A nanobody on the helical face of a DUF7768 domain

The nanobody covers a helical surface of a DUF7768 domain-containing protein from Eubacteriales, where arginines, glutamates and a glutamine surround small and branched nonpolar side chains. All structures and outcomes here are unverified predictions from a structural model, not measurements.

Target: MRCVYVCSPLRGDLIGNMEKAREYCRDIVKKYPGTIPFAPHIYCTQFLNDDIPEEREMGIHIGNKILQSWCDELWVFGVRSIQDASAGMREEIAIARENSIPVKMGEDMLKR

Starting nanobody: EVQLVESGGGLVQAGGSLRLSCVASGIDISTDYMAWYRQPPGNERDWVATIGGGTTRYADSVKGRFTVSRDNAKNTLYLQMNSLEPEDTATYYCWDLDDDIWGQGTLVTVSS

Numbering is sequential along each chain, without an antibody scheme. Each variant is compared with the parent, the best design so far, and all substitutions are in the binder.

1. The variant p.Arg57Lys (CDR2) with p.Leu97Ser (CDR3) ranks worse. In the parent, binder Arg57 forms salt bridges with target Glu91 and Glu98, while binder Leu97 rests on target Ile93, Ala94 and Arg97. Lysine keeps the charge but has less hydrogen-bonding reach, and serine gives up nonpolar surface. Either could explain why no reliable pose emerges.

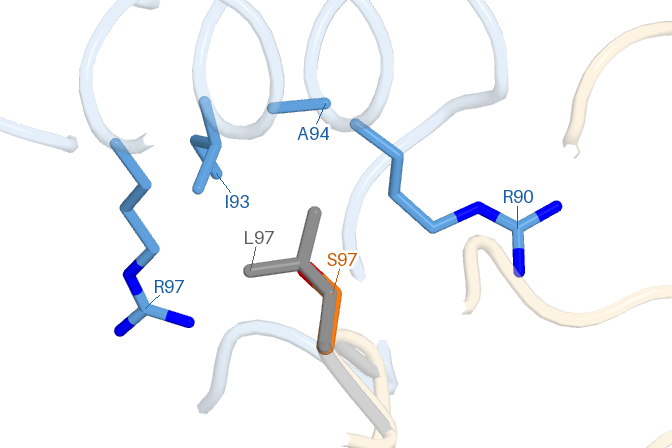
Substitution p.Leu97Ser on the parent's pose, with the old side chain gray, the new one orange, and target Arg90, Ile93, Ala94 and Arg97 blue. Throughout, dashed lines are the polar contacts of just the one model drawn; a bond that most other predictions lack is treated as absent in the text.

2. Combining p.Thr55Ser (CDR2) and p.Asp99Phe (CDR3) is predicted to be harmless but no improvement, so the parent stays. Binder position 55 has no stable target contact either way. Binder Phe99 lies against target Gln83, replacing the aspartate's hydrogen bond in what may be an even trade.

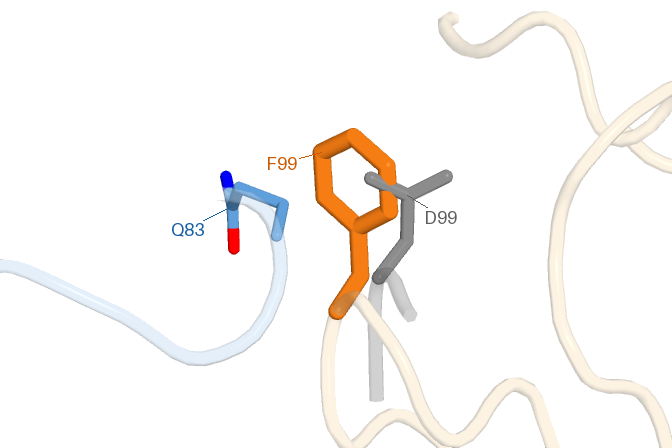
Substitution p.Asp99Phe beside target Gln83.

3. With p.Asp32Thr (CDR1) and p.Thr55Ser, the variant ranks better and becomes the parent. Neither position steadily touches the target, before or after, so any effect is presumably indirect. Binder Leu97 trades target Arg97 for Ile82, and binder Asp98 gains contact with target Gln83.

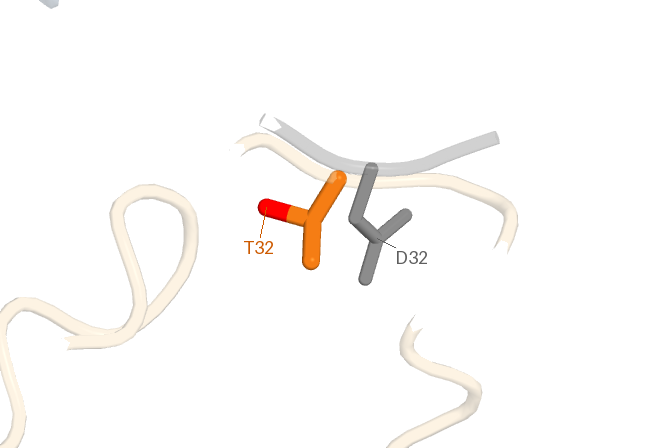
Substitution p.Asp32Thr, with no target residue near enough to draw.

4. Together, p.Tyr33Thr (CDR1), p.Trp95Leu and p.Asp100Tyr (both CDR3) are predicted to be very harmful. Binder Tyr33 covers target Arg90, Glu91 and Ala94 and hydrogen-bonds to Glu91, a span threonine probably cannot match. Binder Trp95 and Asp100 meet target Arg97 through packing and a salt bridge, respectively. With all three replaced, placement is uncertain.

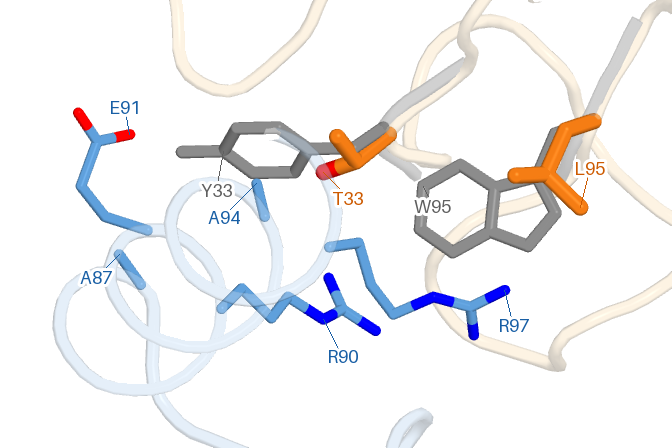
Substitutions p.Tyr33Thr and p.Trp95Leu on the parent's pose, near target Arg90, Glu91, Ala94 and Arg97.

5. The variant p.Thr31Tyr (CDR1), p.Trp95Gln and p.Asp98Ser (CDR3) is predicted to bind far more weakly, with no dependable pose. Binder Thr31 hydrogen-bonds to target Arg90 through backbone, which need not depend on the side chain. Likelier costs are losing the ring against target Arg97 and the salt bridge from binder Asp98 to target Arg90.

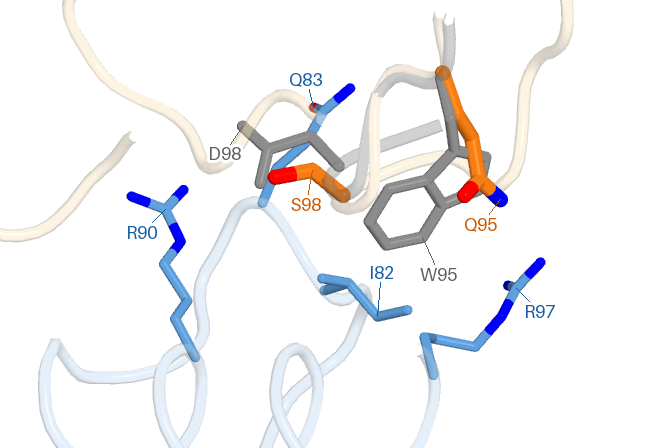
Substitutions p.Asp98Ser and p.Trp95Gln on the parent's pose, near target Gln83, Arg90 and Arg97.

6. Introducing p.Arg57Ile, p.Leu97Pro and p.Asp99Trp makes a variant that ranks far worse. Isoleucine cannot pair with the target glutamates, and tryptophan replaces the aspartate bonded to target Gln83. Proline may distort CDR3 where leucine meets target Ile82, Ile93 and Ala94. No convincing complex forms.

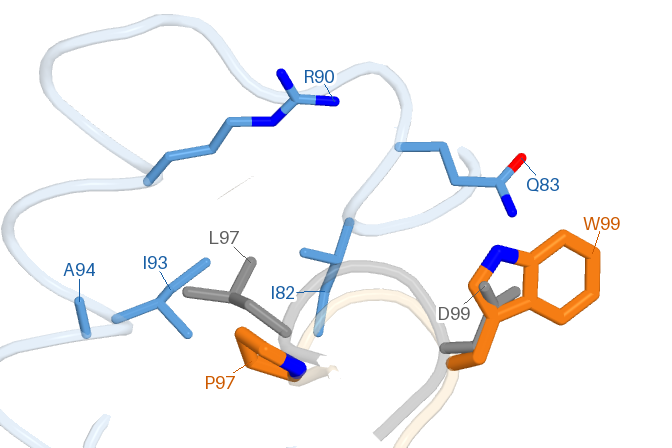
Substitutions p.Leu97Pro and p.Asp99Trp on the parent's pose, near target Ile82, Gln83, Ile93 and Ala94.

7. The pair p.Tyr33Ser and p.Asp98Leu badly underperforms in silico. Serine keeps a hydroxyl but lacks the ring that carries it to target Glu91, and leucine cannot form a salt bridge with target Arg90. Without a trustworthy pose, their shares are unclear.

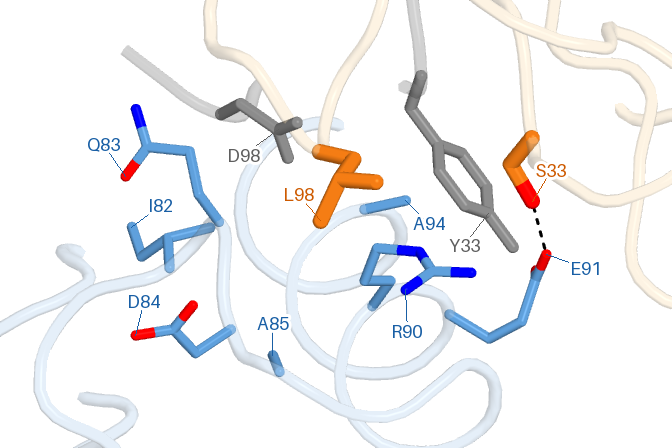
Substitutions p.Asp98Leu and p.Tyr33Ser near target Ile82, Gln83, Arg90 and Glu91.

8. A variant carrying p.Thr31Gln and p.Thr50Asn (CDR2) is predicted to bind much worse and finds no settled position. Binder Thr50 hydrogen-bonds to target Glu98, and asparagine, though also a donor, may have the wrong geometry. Disturbance of the backbone bond from binder position 31 to target Arg90 is also possible.

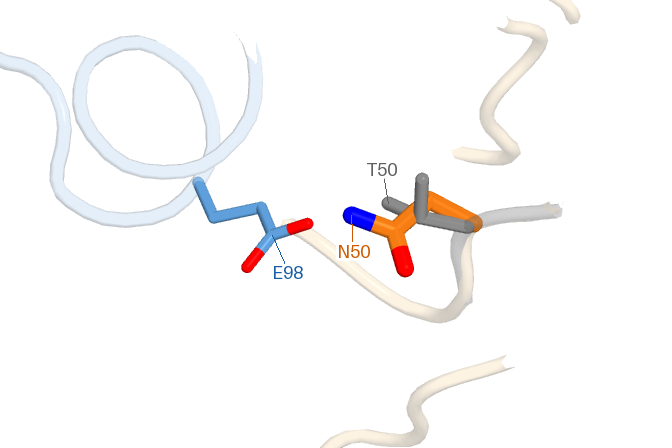
Substitution p.Thr50Asn on the parent's pose, beside target Glu98.

9. The combination p.Arg57Ala, p.Leu97Met and p.Asp100Glu ranks worse. The nanobody docks differently, giving up the original salt bridges of both charged binder residues. Binder Ala57 touches target Pro33, and binder Glu100 touches target Lys104. Binder Met97 rests on target Tyr32 and Met109, with a backbone hydrogen bond to Lys104. These contacts apparently do not compensate.

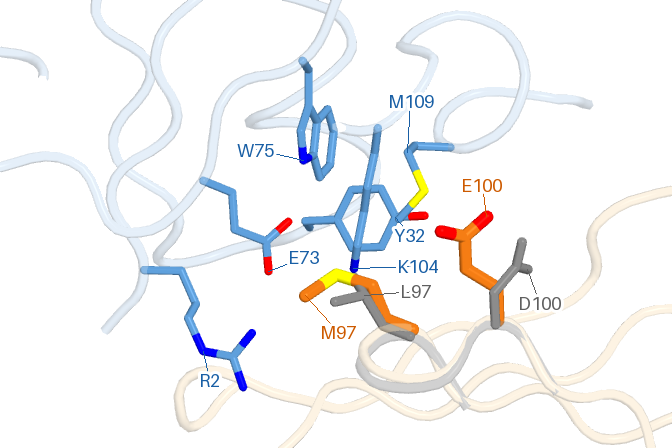
Substitutions p.Leu97Met and p.Asp100Glu near target Tyr32, Lys104 and Met109, with the parent laid onto the new pose.

10. Three CDR3 substitutions, p.Leu97Val, p.Asp98Gly and p.Asp100Arg, are predicted to be strongly harmful. Valine shortens a nonpolar contact, glycine removes the partner of target Arg90, and arginine brings like charge toward target Arg97. Any of these might leave the pose unresolved, as it is here.

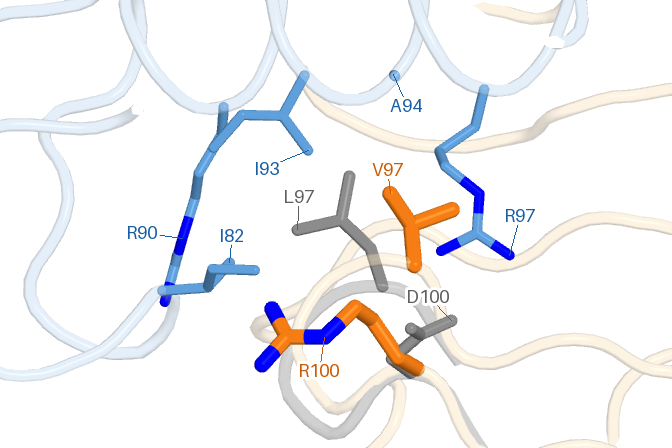
Substitutions p.Leu97Val and p.Asp100Arg on the parent's pose, near target Ile82, Ile93, Ala94 and Arg97.

11. With p.Tyr33Glu, p.Arg57Leu and p.Trp95Gln, the nanobody ranks far worse and cannot be reliably placed. An added acid and a lost base probably make it a poor match for target Glu91 and Glu98. The ring against target Arg97 is also gone.

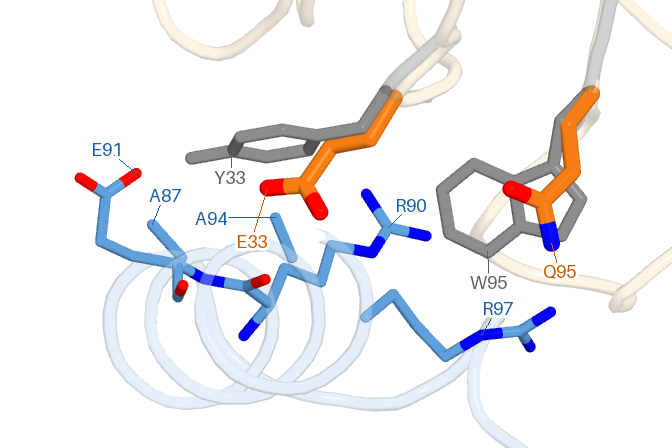
Substitutions p.Tyr33Glu and p.Trp95Gln on the parent's pose, near target Arg90, Glu91, Ala94 and Arg97.

12. The variant p.Thr31Glu, p.Asp98Ile and p.Asp99Gln is predicted to bind more tightly and becomes the parent. Binder Glu31 keeps the backbone bond to target Arg90, and binder Gln99 both hydrogen-bonds to and lies against target Gln83. Binder Ile98 exchanges a salt bridge for packing on target Ile82, Arg90 and Ile93. Binder Leu97 releases those isoleucines, and positions 97 and 98 both gain backbone hydrogen bonds with target Arg97. The salt bridge is thus dispensable here, perhaps because nonpolar burial repays it, although no substitution can be credited alone.

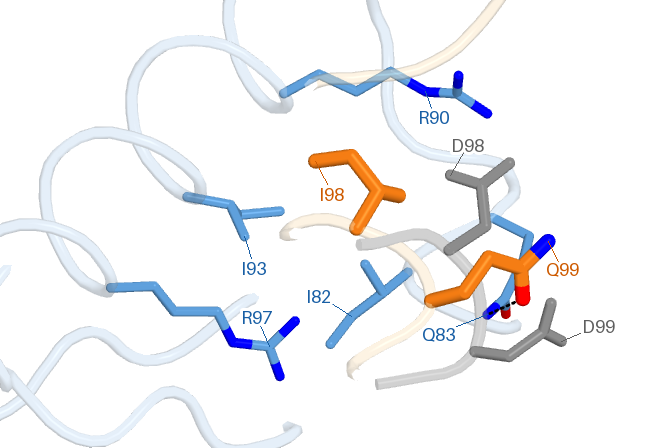
Substitutions p.Asp98Ile and p.Asp99Gln near target Ile82, Gln83, Arg90, Ile93 and Arg97.

13. Applying p.Tyr33Ile, p.Thr50Ser and p.Ile98Leu gives a variant predicted to bind far worse, with no credible pose. Isoleucine cannot hydrogen-bond to target Glu91, serine offers target Glu98 less surface, and leucine branches differently beside target Ile82 and Ile93. The tyrosine's loss may outweigh the two conservative changes.

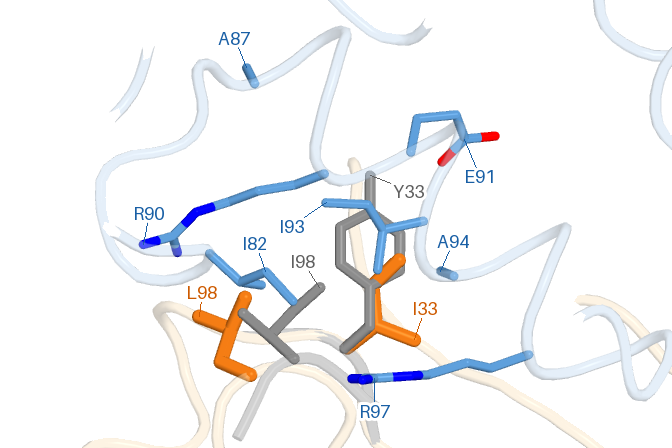
Substitutions p.Ile98Leu and p.Tyr33Ile on the parent's pose, near target Ile82, Arg90, Glu91 and Ile93.

14. The set p.Tyr33Arg, p.Arg57Asp and p.Ile98Gln underperforms heavily in silico, leaving the arrangement undefined. Aspartate would face target Glu91 and Glu98 with like charge, and arginine at binder position 33 offers no rescue. Glutamine also brings polarity to the target's isoleucine patch.

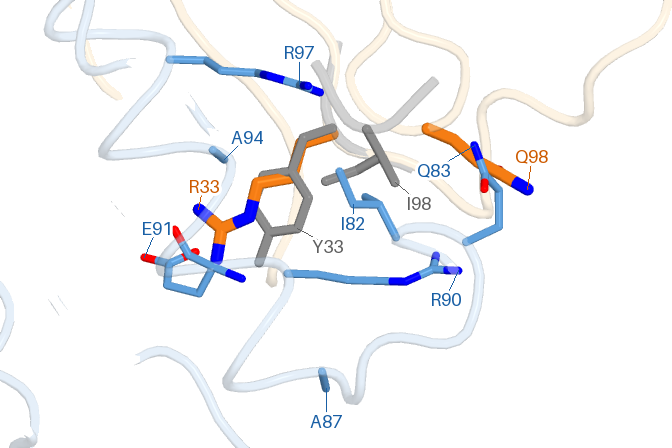
Substitutions p.Tyr33Arg and p.Ile98Gln on the parent's pose, near target Ile82, Arg90, Glu91 and Ala94.

15. Changing CDR3 by p.Leu97Lys, p.Ile98Thr and p.Gln99Glu is predicted to weaken binding greatly. Lysine puts charge by target Ala94, threonine offers target Ile82 and Ile93 less nonpolar surface, and glutamate alters the partner of target Gln83. No firm pose results, plausibly because the loop is too polar.

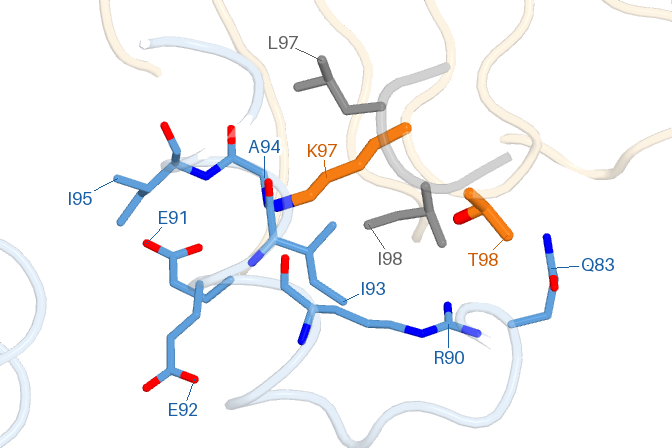
Substitutions p.Ile98Thr and p.Leu97Lys on the parent's pose, near target Gln83, Arg90, Ile93 and Ala94.

16. The variant p.Arg57Lys with p.Leu97Asp ranks far worse, and its docking is uncertain. Aspartate would bury charge against target Ala94, close to target Glu98. Lysine may also bridge the target glutamates poorly, but it is again paired with a polar residue at binder position 97, so its own cost is unknown.

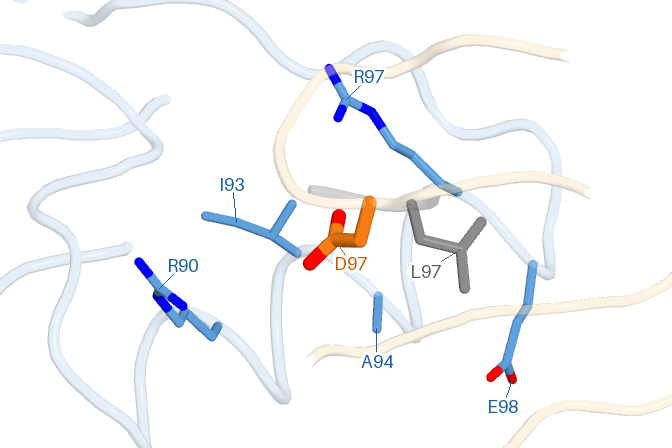
Substitution p.Leu97Asp on the parent's pose, near target Ala94, Arg97 and Glu98.

17. Together, p.Trp95His, p.Leu97Phe and p.Gln99Phe outperform the parent in silico and are kept. Binder His95 only grazes target Arg97, but binder Phe97 spreads across target Ala94, Arg97 and Glu98 while retaining its backbone bond. Its ring may take over the tryptophan's role. Binder Phe99 rests on target Gln83 without the hydrogen bond, and binder Ile98 loses target Ile93 and its backbone bond to target Arg97.

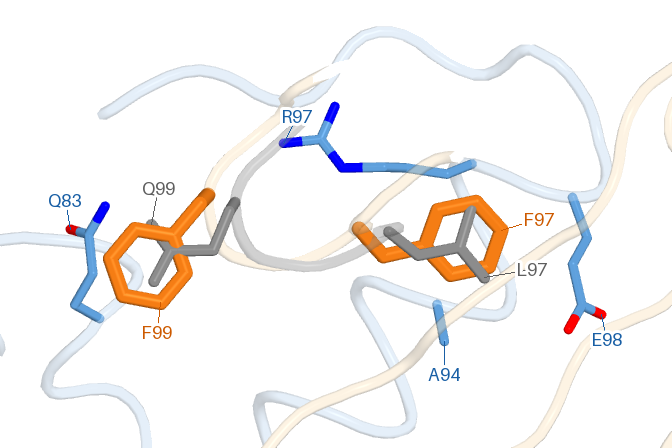
Substitutions p.Leu97Phe and p.Gln99Phe near target Gln83, Ala94, Arg97 and Glu98.

Variant 17 is the best design and ranks far better than the start, with moderate confidence in its predicted interface. It carries p.Thr31Glu, p.Asp32Thr, p.Thr55Ser, p.Trp95His, p.Leu97Phe, p.Asp98Ile and p.Asp99Phe.

Final nanobody: EVQLVESGGGLVQAGGSLRLSCVASGIDISETYMAWYRQPPGNERDWVATIGGGSTRYADSVKGRFTVSRDNAKNTLYLQMNSLEPEDTATYYCHDFIFDIWGQGTLVTVSS

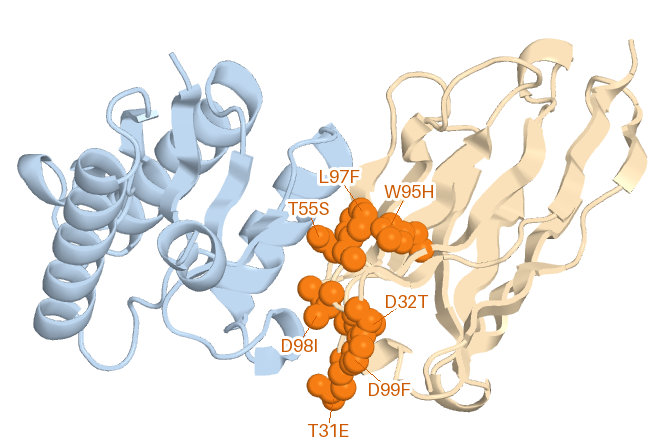
The final complex, with the target pale blue, the binder pale orange and side chains that differ from the start as orange spheres.

The predictions favor a binder that keeps Tyr33 across target Arg90, Glu91 and Ala94, with binder Arg57 bridging target Glu91 and Glu98 and binder Thr50 bonding to Glu98. Every variant replacing one of these fares worse, though always alongside other substitutions. Binder framework residues Tyr37 and Trp47, never varied, meet the target's Arg97 backbone and Glu98, respectively. Binder position 31 contributes a backbone bond to target Arg90.

In CDR3, the predictions favor leucine or phenylalanine at position 97 over target Ala94, and isoleucine at 98 against target Ile82 and Arg90. Binder position 95 retains an aromatic ring in every improved variant, while 99 accepts aspartate, glutamine or phenylalanine beside target Gln83. The changes to avoid, on this computed evidence, are acids facing the target glutamates, small or charged residues at binder position 97, and removing the salt bridge at binder position 98 without supplying well-fitted packing.